# Side-chain swaps in a minibinder against an SRPBCC protein

A tryptophan sits on a helix of the target, an SRPBCC domain-containing protein from Paenibacillaceae, among the hydrophobic residues that a 91-residue minibinder is modelled to contact. All structures and binding outcomes here are computed, and none comes from an assay.

Target: MDVGQQYITSEGVSGEIRVVNQYQNIRLTWKNENWVKSSTLQIRTISNGSDKTTLSFHQENLPDINVREEMKMRWEETLNSLRTFI

Starting binder: QELEVKVVLPVPNNIIVRAEGLAEKLKKSGKGALRALGRRMKKYLRELKEKAGSDEELKRAIVLALAAEAAKFLAEEEEEEEEEEEEEEEQ

The predicted pose of the binder on its target:
């Protein structure tokens, strides 16, 4: 995973890797195909001792409040799935 | 508009093995995008194991990589699609 790497998913999400701090955070642009502008998603880990970590998704530049609520539900489901898998 | 979502994850000693298992399962997927994801994950996990200076660094890097790939490929959609297929087959 390298800075400047671009991606397109099968559902039409596109973006580019902007920052990689391998043990702390990753920042990438994240755009649904029907949006005018890209959003920015930052993923961070924060250590909670030896047996836990806090995983944070922070997304900026979303087009409106309805999209924000949709994205919030999406990331909550994504993070819950990761928690269940781990 | 902006949002922030957080979760606290348990990070068991076997998280490395579990991540490797997921990578192997993805490499056997019928979908080419998932196979490519599995290959990238396996390569990255190998590199992390060689470069990480501590167990905590390795665990943090694994969580971060899984989250980044899930944000791109939506692990939820994969799980929902597989569960729906399994339920239909069992009926």
């Amino acid at each position: 995973m390298d800075v400047g790497q671009q991606y397109i998913t099968s559902e039409g999400v596109s973006g580019e890797i902007r920052v990689v701090n391998q043990y702390q955070n990753i920042r990438l642009t994240w755009k649904n195909e029907n949006w005018v502008k890209s959003s920015t998603l930052q993923i961070r880990t924060i250590s909670n001792g030896s047996d836990k970590t806090t995983l944070s998704f922070h997304q900026e530049n979303l087009p409106d409040i309805n999209v924000r609520e949709e994205m919030k539900m999406r990331w909550e489901e994504t993070l819950n799935s990761l928690r269940t898998f781990i | 508009q902006e949002l922030e979502v957080k979760v606290v994850l348990p990070v068991p000693n076997n998280i490395i093995v579990r991540a490797e298992g997921l990578a192997e399962k993805l490499k056997k997927s019928g979908k080419g995008a998932l196979r490519a994801l599995g290959r990238r994950m396996k390569k990255y996990l190998r590199e992390l194991k060689e470069k990480a200076g501590s167990d905590e660094e390795l665990k943090r890097a694994i969580v971060l990589a899984l989250a980044a790939e899930a944000a791109k490929f939506l692990a939820e959609e994969e799980e929902e699609e597989e569960e729906e297929e399994e339920e239909e087959e069992e009926q």

That tryptophan is target W75. The binder's strand pairs with target T53 to Q59, while its third helix lies alongside. Each variant is compared with the template, the best design so far. Swaps always refer to binder residues.

## V11T, Y44R, R60H and A68M

Loop residue V11 touches target D51 to T53, and second-helix Y44 grazes target Q22. On the third helix, R60 hydrogen-bonds to target Y23's backbone and A68 meets target M1. True or false: these swaps cost predicted binding?

False; predicted binding improves, and this becomes the template. T11 adds hydrogen bonds to target K52 and T53, and H60 to target T45 and S47. R44 meets target M1, and M68 reaches target I17 and L28. Better polar pairing and hydrophobic filling may both contribute.

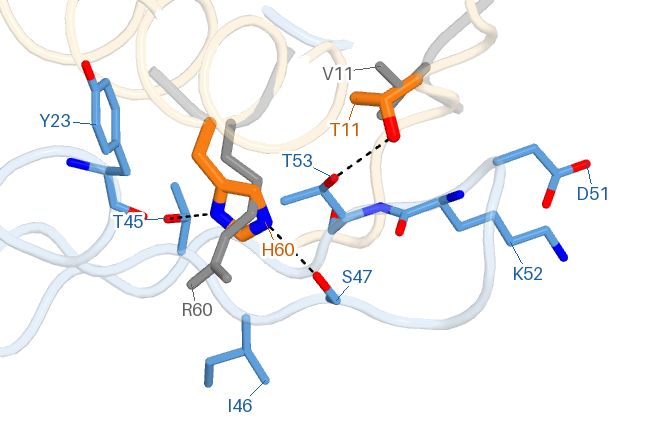
Binder R60H and V11T, old side chains gray and new orange, with target Y23, T45, S47 and T53 in blue. In every panel, a dashed line is a polar contact in that particular model; the text counts only contacts that most of the models share.

## E2K, L66P and E76D

Strand residue E2 bonds to target H58 near the like-charged E60. Third-helix L66 and E76 touch target I86 and T9, respectively. How do the swaps affect computed affinity?

It decreases. K2 removes the charge conflict but loses the hydrogen bond, D76 bonds to target S10, and P66 leaves target I86. Proline, lacking a backbone NH, probably disturbs the helix.

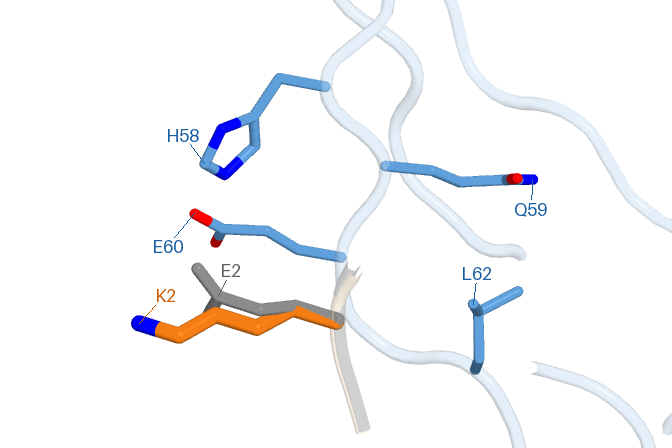
Binder E2K beside target H58 and E60.

## P10K, A67L and M68W

P10 ends the strand, brushing target D51, R83 and I86. A67 rests against target L55 and F57, and M68 against target M1, I17 and L28. Would these swaps be expected to raise or lower binding?

Lower it, most likely. K10 stays peripheral, while L67 and W68 touch more of the target, both reaching I43. Yet binder E4 loses its bond to target S56, so the bulk may displace the strand.

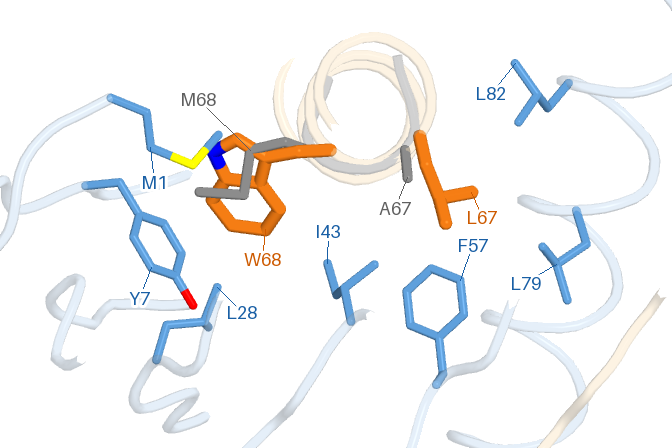
Binder M68W and A67L among target Y7, L28, I43 and F57.

## K6E and A67G

Strand residue K6 lies across target T54 and S56, and A67 meets target L55 and F57. Does the modelled binder now hold more or less avidly?

More avidly, it seems, and both swaps are kept. E6 has the same neighbours, while G67 makes only faint contact. Removing a methyl group may let the helix settle closer, though the charge reversal could also matter.

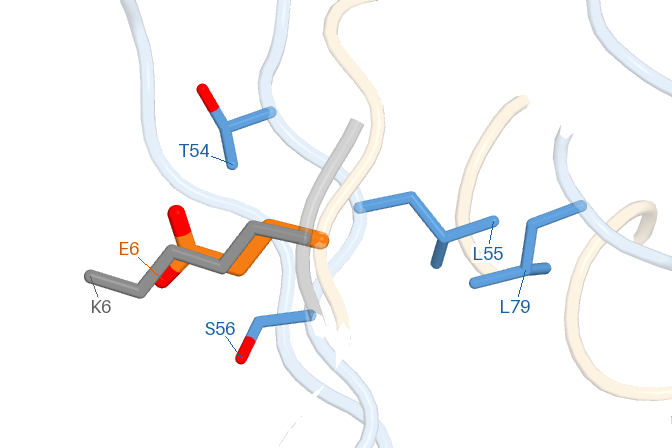
Binder K6E beside target T54 and S56.

## T11I and H60R

T11 hydrogen-bonds to target K52 and T53, and H60 nestles among target Y23, T45, I46 and S47. What happens to predicted affinity?

It falls, so the template stands. I11 has no hydroxyl and loses those bonds. R60 still bonds to target Y23, T45 and S47 but lacks the ring's close fit. Either loss could be responsible.

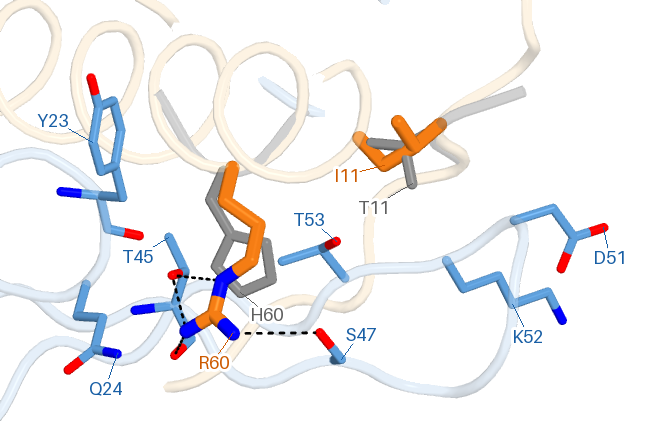
Binder H60R and T11I with target Y23, T45, S47 and T53.

## V8L, T11H, K51I and L66H

Strand residue V8 touches target K52, and T11 bonds to target D51 through T53. Second-helix K51 makes a backbone bond to target Y23, and L66 meets target L82 and I86. Is this set predicted to enhance affinity, reduce it or be neutral?

To reduce it. L8 and I51 keep their contacts, but H11 loses the loop's hydrogen bonds and H66 leaves target L82. The histidines seem the likelier cause.

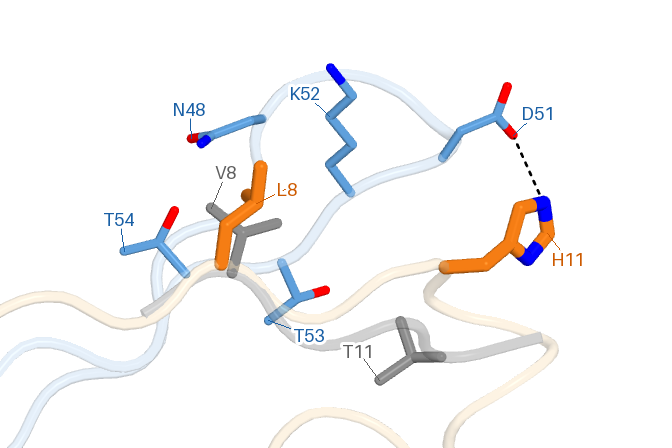
Binder V8L and T11H near target D51, K52 and T53.

## V5H, E6H, H60I and L64S

On the strand, V5 faces target W75 and L79, and E6 target T54 and S56. H60 bonds to target T45 and S47, while L64 covers target I26 and I43. True or false: the variant loses predicted binding?

True, and the loss is large. H6 gains a bond to target S56, but I60 loses its hydrogen bonds, S64 withdraws from a hydrophobic patch, and H5 brings a polar ring into greasy surroundings. These mismatches probably compound.

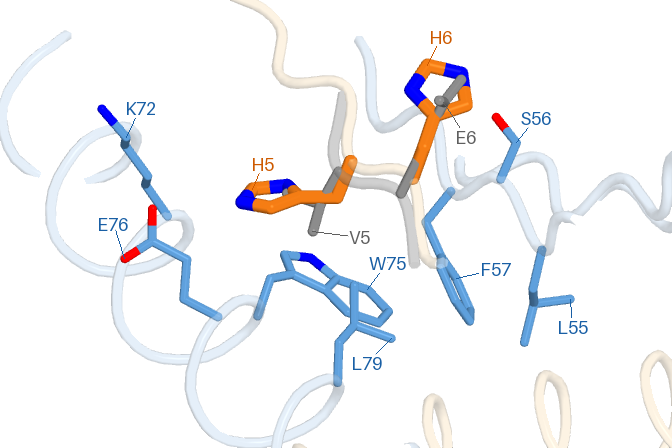
Binder V5H and E6H with target S56, F57, W75 and L79.

## E2S, A36R and E78M

E2 sits near the acidic target E60. Second-helix A36 has no lasting contact, and third-helix E78 touches target E11. What is the effect on computed affinity?

It increases, giving a new template. S2 gains a backbone bond to target R68, M78 meets target M71, and R36 stays clear. Taking acids away from acids plausibly helps.

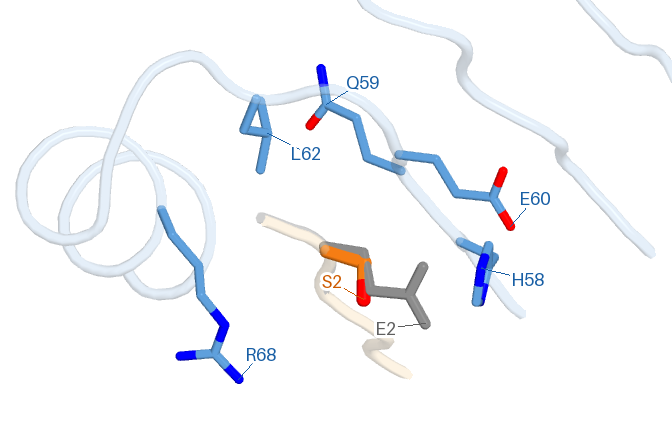
Binder E2S with target E60 and R68.

## Q1N, H60R and E76A

Terminal Q1 touches target L62, D64, I65 and R68. H60 fills its site by target T45 and S47, and E76 has no regular partner. Should expected binding go up or down?

Down, most likely. The shorter N1 no longer reaches target I65 or R68, R60 loses target I46 and S47, and A76 remains unengaged. The lost contacts may explain the drop.

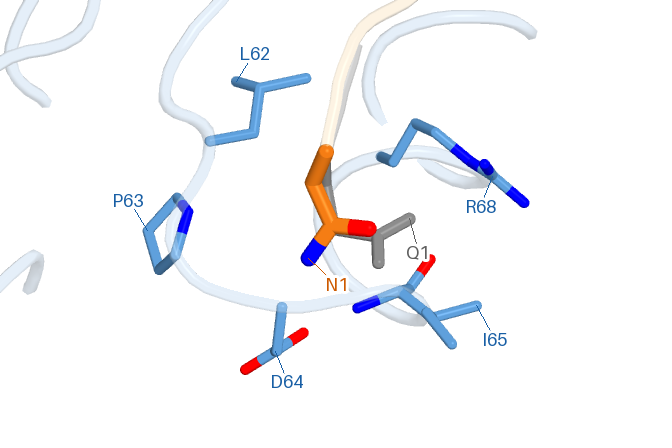
Binder Q1N near target L62, I65 and R68.

## V5P, E6T and K51Q

V5 pairs with target F57's backbone and touches target K72, W75, E76 and L79. E6 spans target T54 and S56, and K51 skims target Y23. Is modelled binding tighter or looser afterwards?

Apparently neither, and the template stays. P5 keeps a backbone bond and its contact with target W75, and T6 still meets target S56. Q51 gains a bond to target Q22, perhaps offsetting the strand's reduced contact.

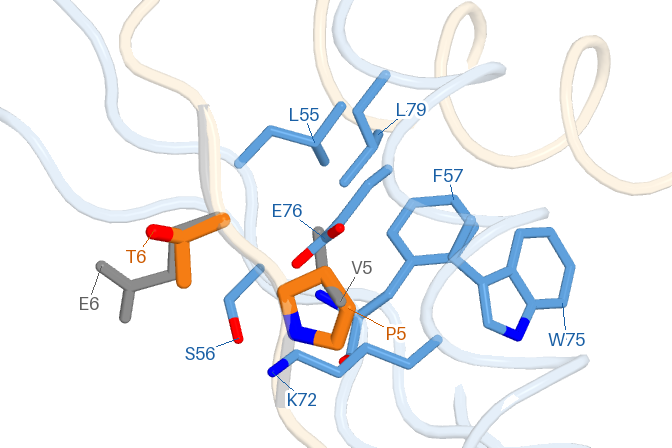
Binder V5P and E6T with target S56, F57 and W75.

## L3A, L9V and A70I

Strand residue L3 lies among target L62, M71, K72 and W75, and L9 against target L55 and R83. Third-helix A70 only grazes target T78. How does predicted affinity change?

It rises, and all three are carried forward. I70 reaches target F57, L79 and L82, probably filling hydrophobic space. A3 retains target K72, V9 shifts to target I86, and both keep their backbone pairing. The smaller side chains may ease the strand's fit.

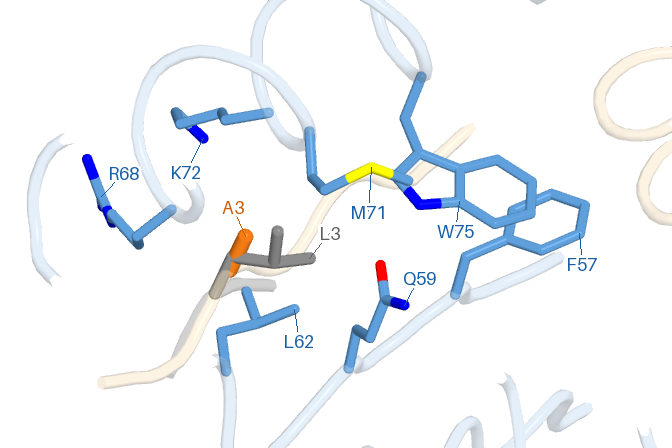
Binder L3A with target Q59, M71, K72 and W75.

## V8E, G21K and A61D

V8 touches target K52, first-helix G21 has no consistent contact, and third-helix A61 meets target Y23. Does the model class these swaps as enhancing, reducing or neutral?

Neutral, so none is kept. E8 adds a bond to target N48, D61 stays against target Y23, and K21 remains apart. These positions seem to tolerate charge.

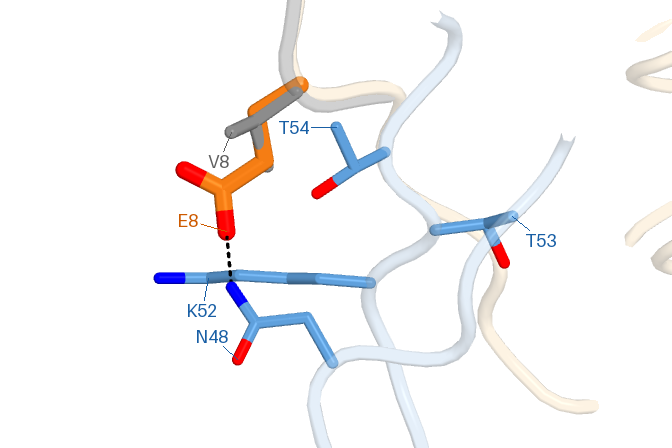
Binder V8E beside target N48 and K52.

## T11H, P12H, L64V and G67V

T11 bonds to target T53, and neighbouring P12 brushes target D51. L64 covers target N25, I26, I43 and T45, while G67 lightly meets target I43, L55 and F57. True or false: predicted binding suffers?

True, severely. H11 keeps hydrogen bonds to target T53 this time, and H12 makes little contact. V64 loses target I26 and I43, while V67 presses against target L55, F57 and L82. The helix may now be underfilled at one position and crowded at the other.

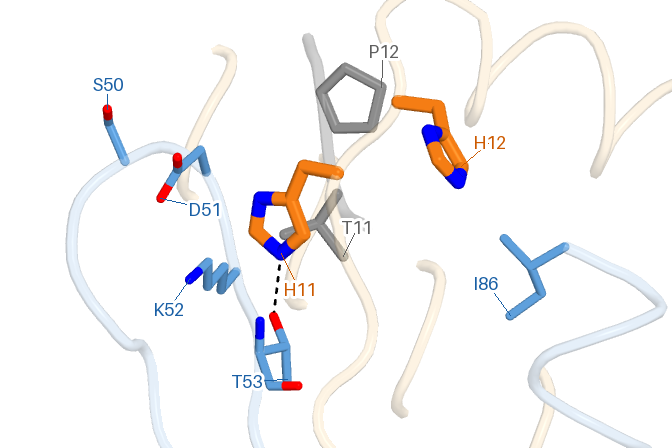
Binder T11H and P12H near target D51, T53 and I86.

## Q1N, V9L and I70A

Q1 extends to target R68, V9 touches target I86, and I70 contacts target F57, L79 and L82. What do these swaps do to computed affinity?

It decreases. N1 loses target R68, L9 returns to target L55 and R83, and A70 vacates the hydrophobic patch. That supports a role for isoleucine, although Q1N has also appeared in another poorer variant.

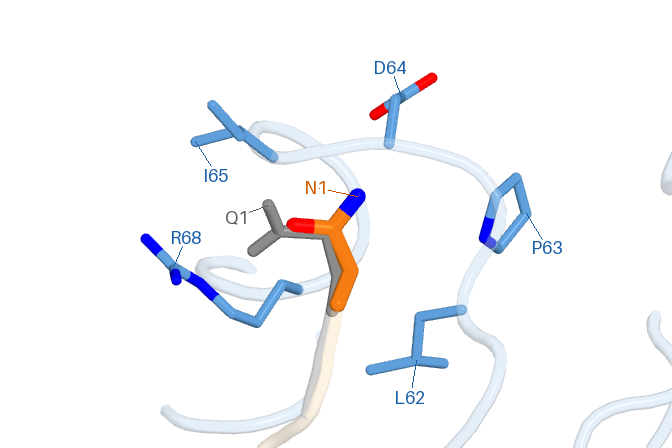
Binder Q1N with target L62, D64 and R68.

## E4F, L22I and R44M

Strand residue E4 bonds to target S56 and touches target H58. First-helix L22 meets target F85, and R44 skims target M1. Would the swaps be expected to strengthen or weaken binding?

Weaken it, most likely. F4 stays against target S56 and H58 without the side-chain hydrogen bond, I22 adds target I86, and M44 loses contact. A ring may suit this polar face poorly.

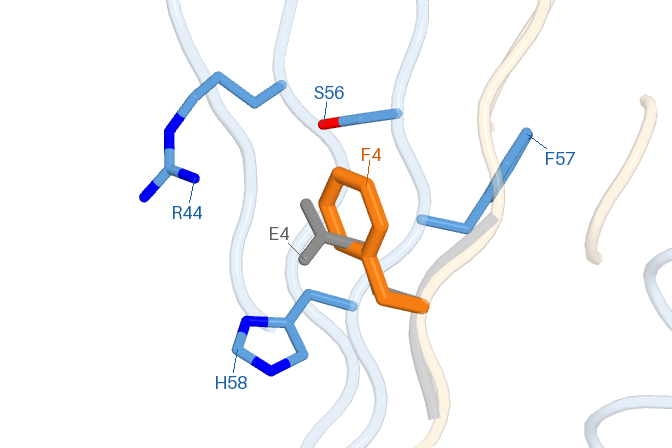
Binder E4F beside target R44, S56 and H58.

## S2E, P10E, G67A and M78E

S2 adjoins target E60, and P10 touches target I86. G67 sits lightly by target L55 and F57, and M78 brushes target W30 and M71. Is the modelled binder more or less avid afterwards?

Much less avid, it seems. E2 and E10 approach the acidic target E60 and D51, E78 loses contact, and A67 leans into target L55 and F57. Repulsion and crowding probably combine.

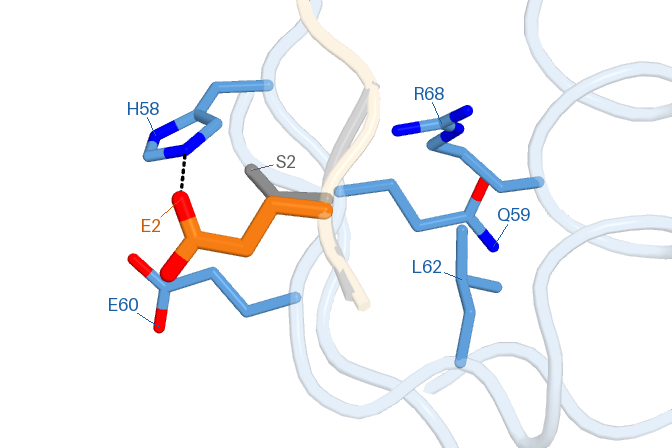
Binder S2E with target H58, E60 and R68.

## What this target wants

The best design is the template formed by L3A, L9V and A70I. It is predicted to bind far better than the start, with a confidently modelled interface.

Final binder: QSAEVEVVVPTPNNIIVRAEGLAEKLKKSGKGALRRLGRRMKKRLRELKEKAGSDEELKHAIVLALGMEIAKFLAEEMEEEEEEEEEEEEQ

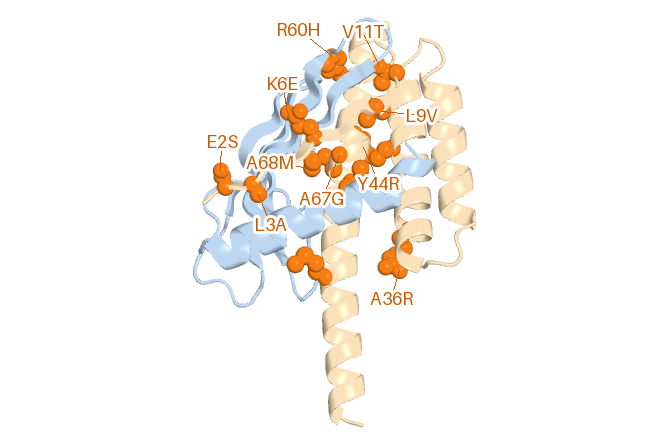
The final complex, target pale blue and binder pale orange, with side chains changed from the start as orange spheres.

Because swaps came in groups, individual preferences are inferences. The predictions favor a binder strand paired with target T53 to Q59, carrying compact side chains at 3, 5 and 9. They favor glutamine at binder position 1, glutamate at 4, and threonine at 11 to bond with target T53.

On the binder's third helix, they favor histidine at 60 by target T45 and S47, leucine at 64 and methionine at 68 over target I26 and I43, and isoleucine at 70 against target F57, L79 and L82. Glycine is preferred at 67, where every larger residue appears in a poorer design.

They disfavor acids near target E60 and D51, proline at binder position 66, and a shorter side chain at 64, and they give no automatic reward for added bulk.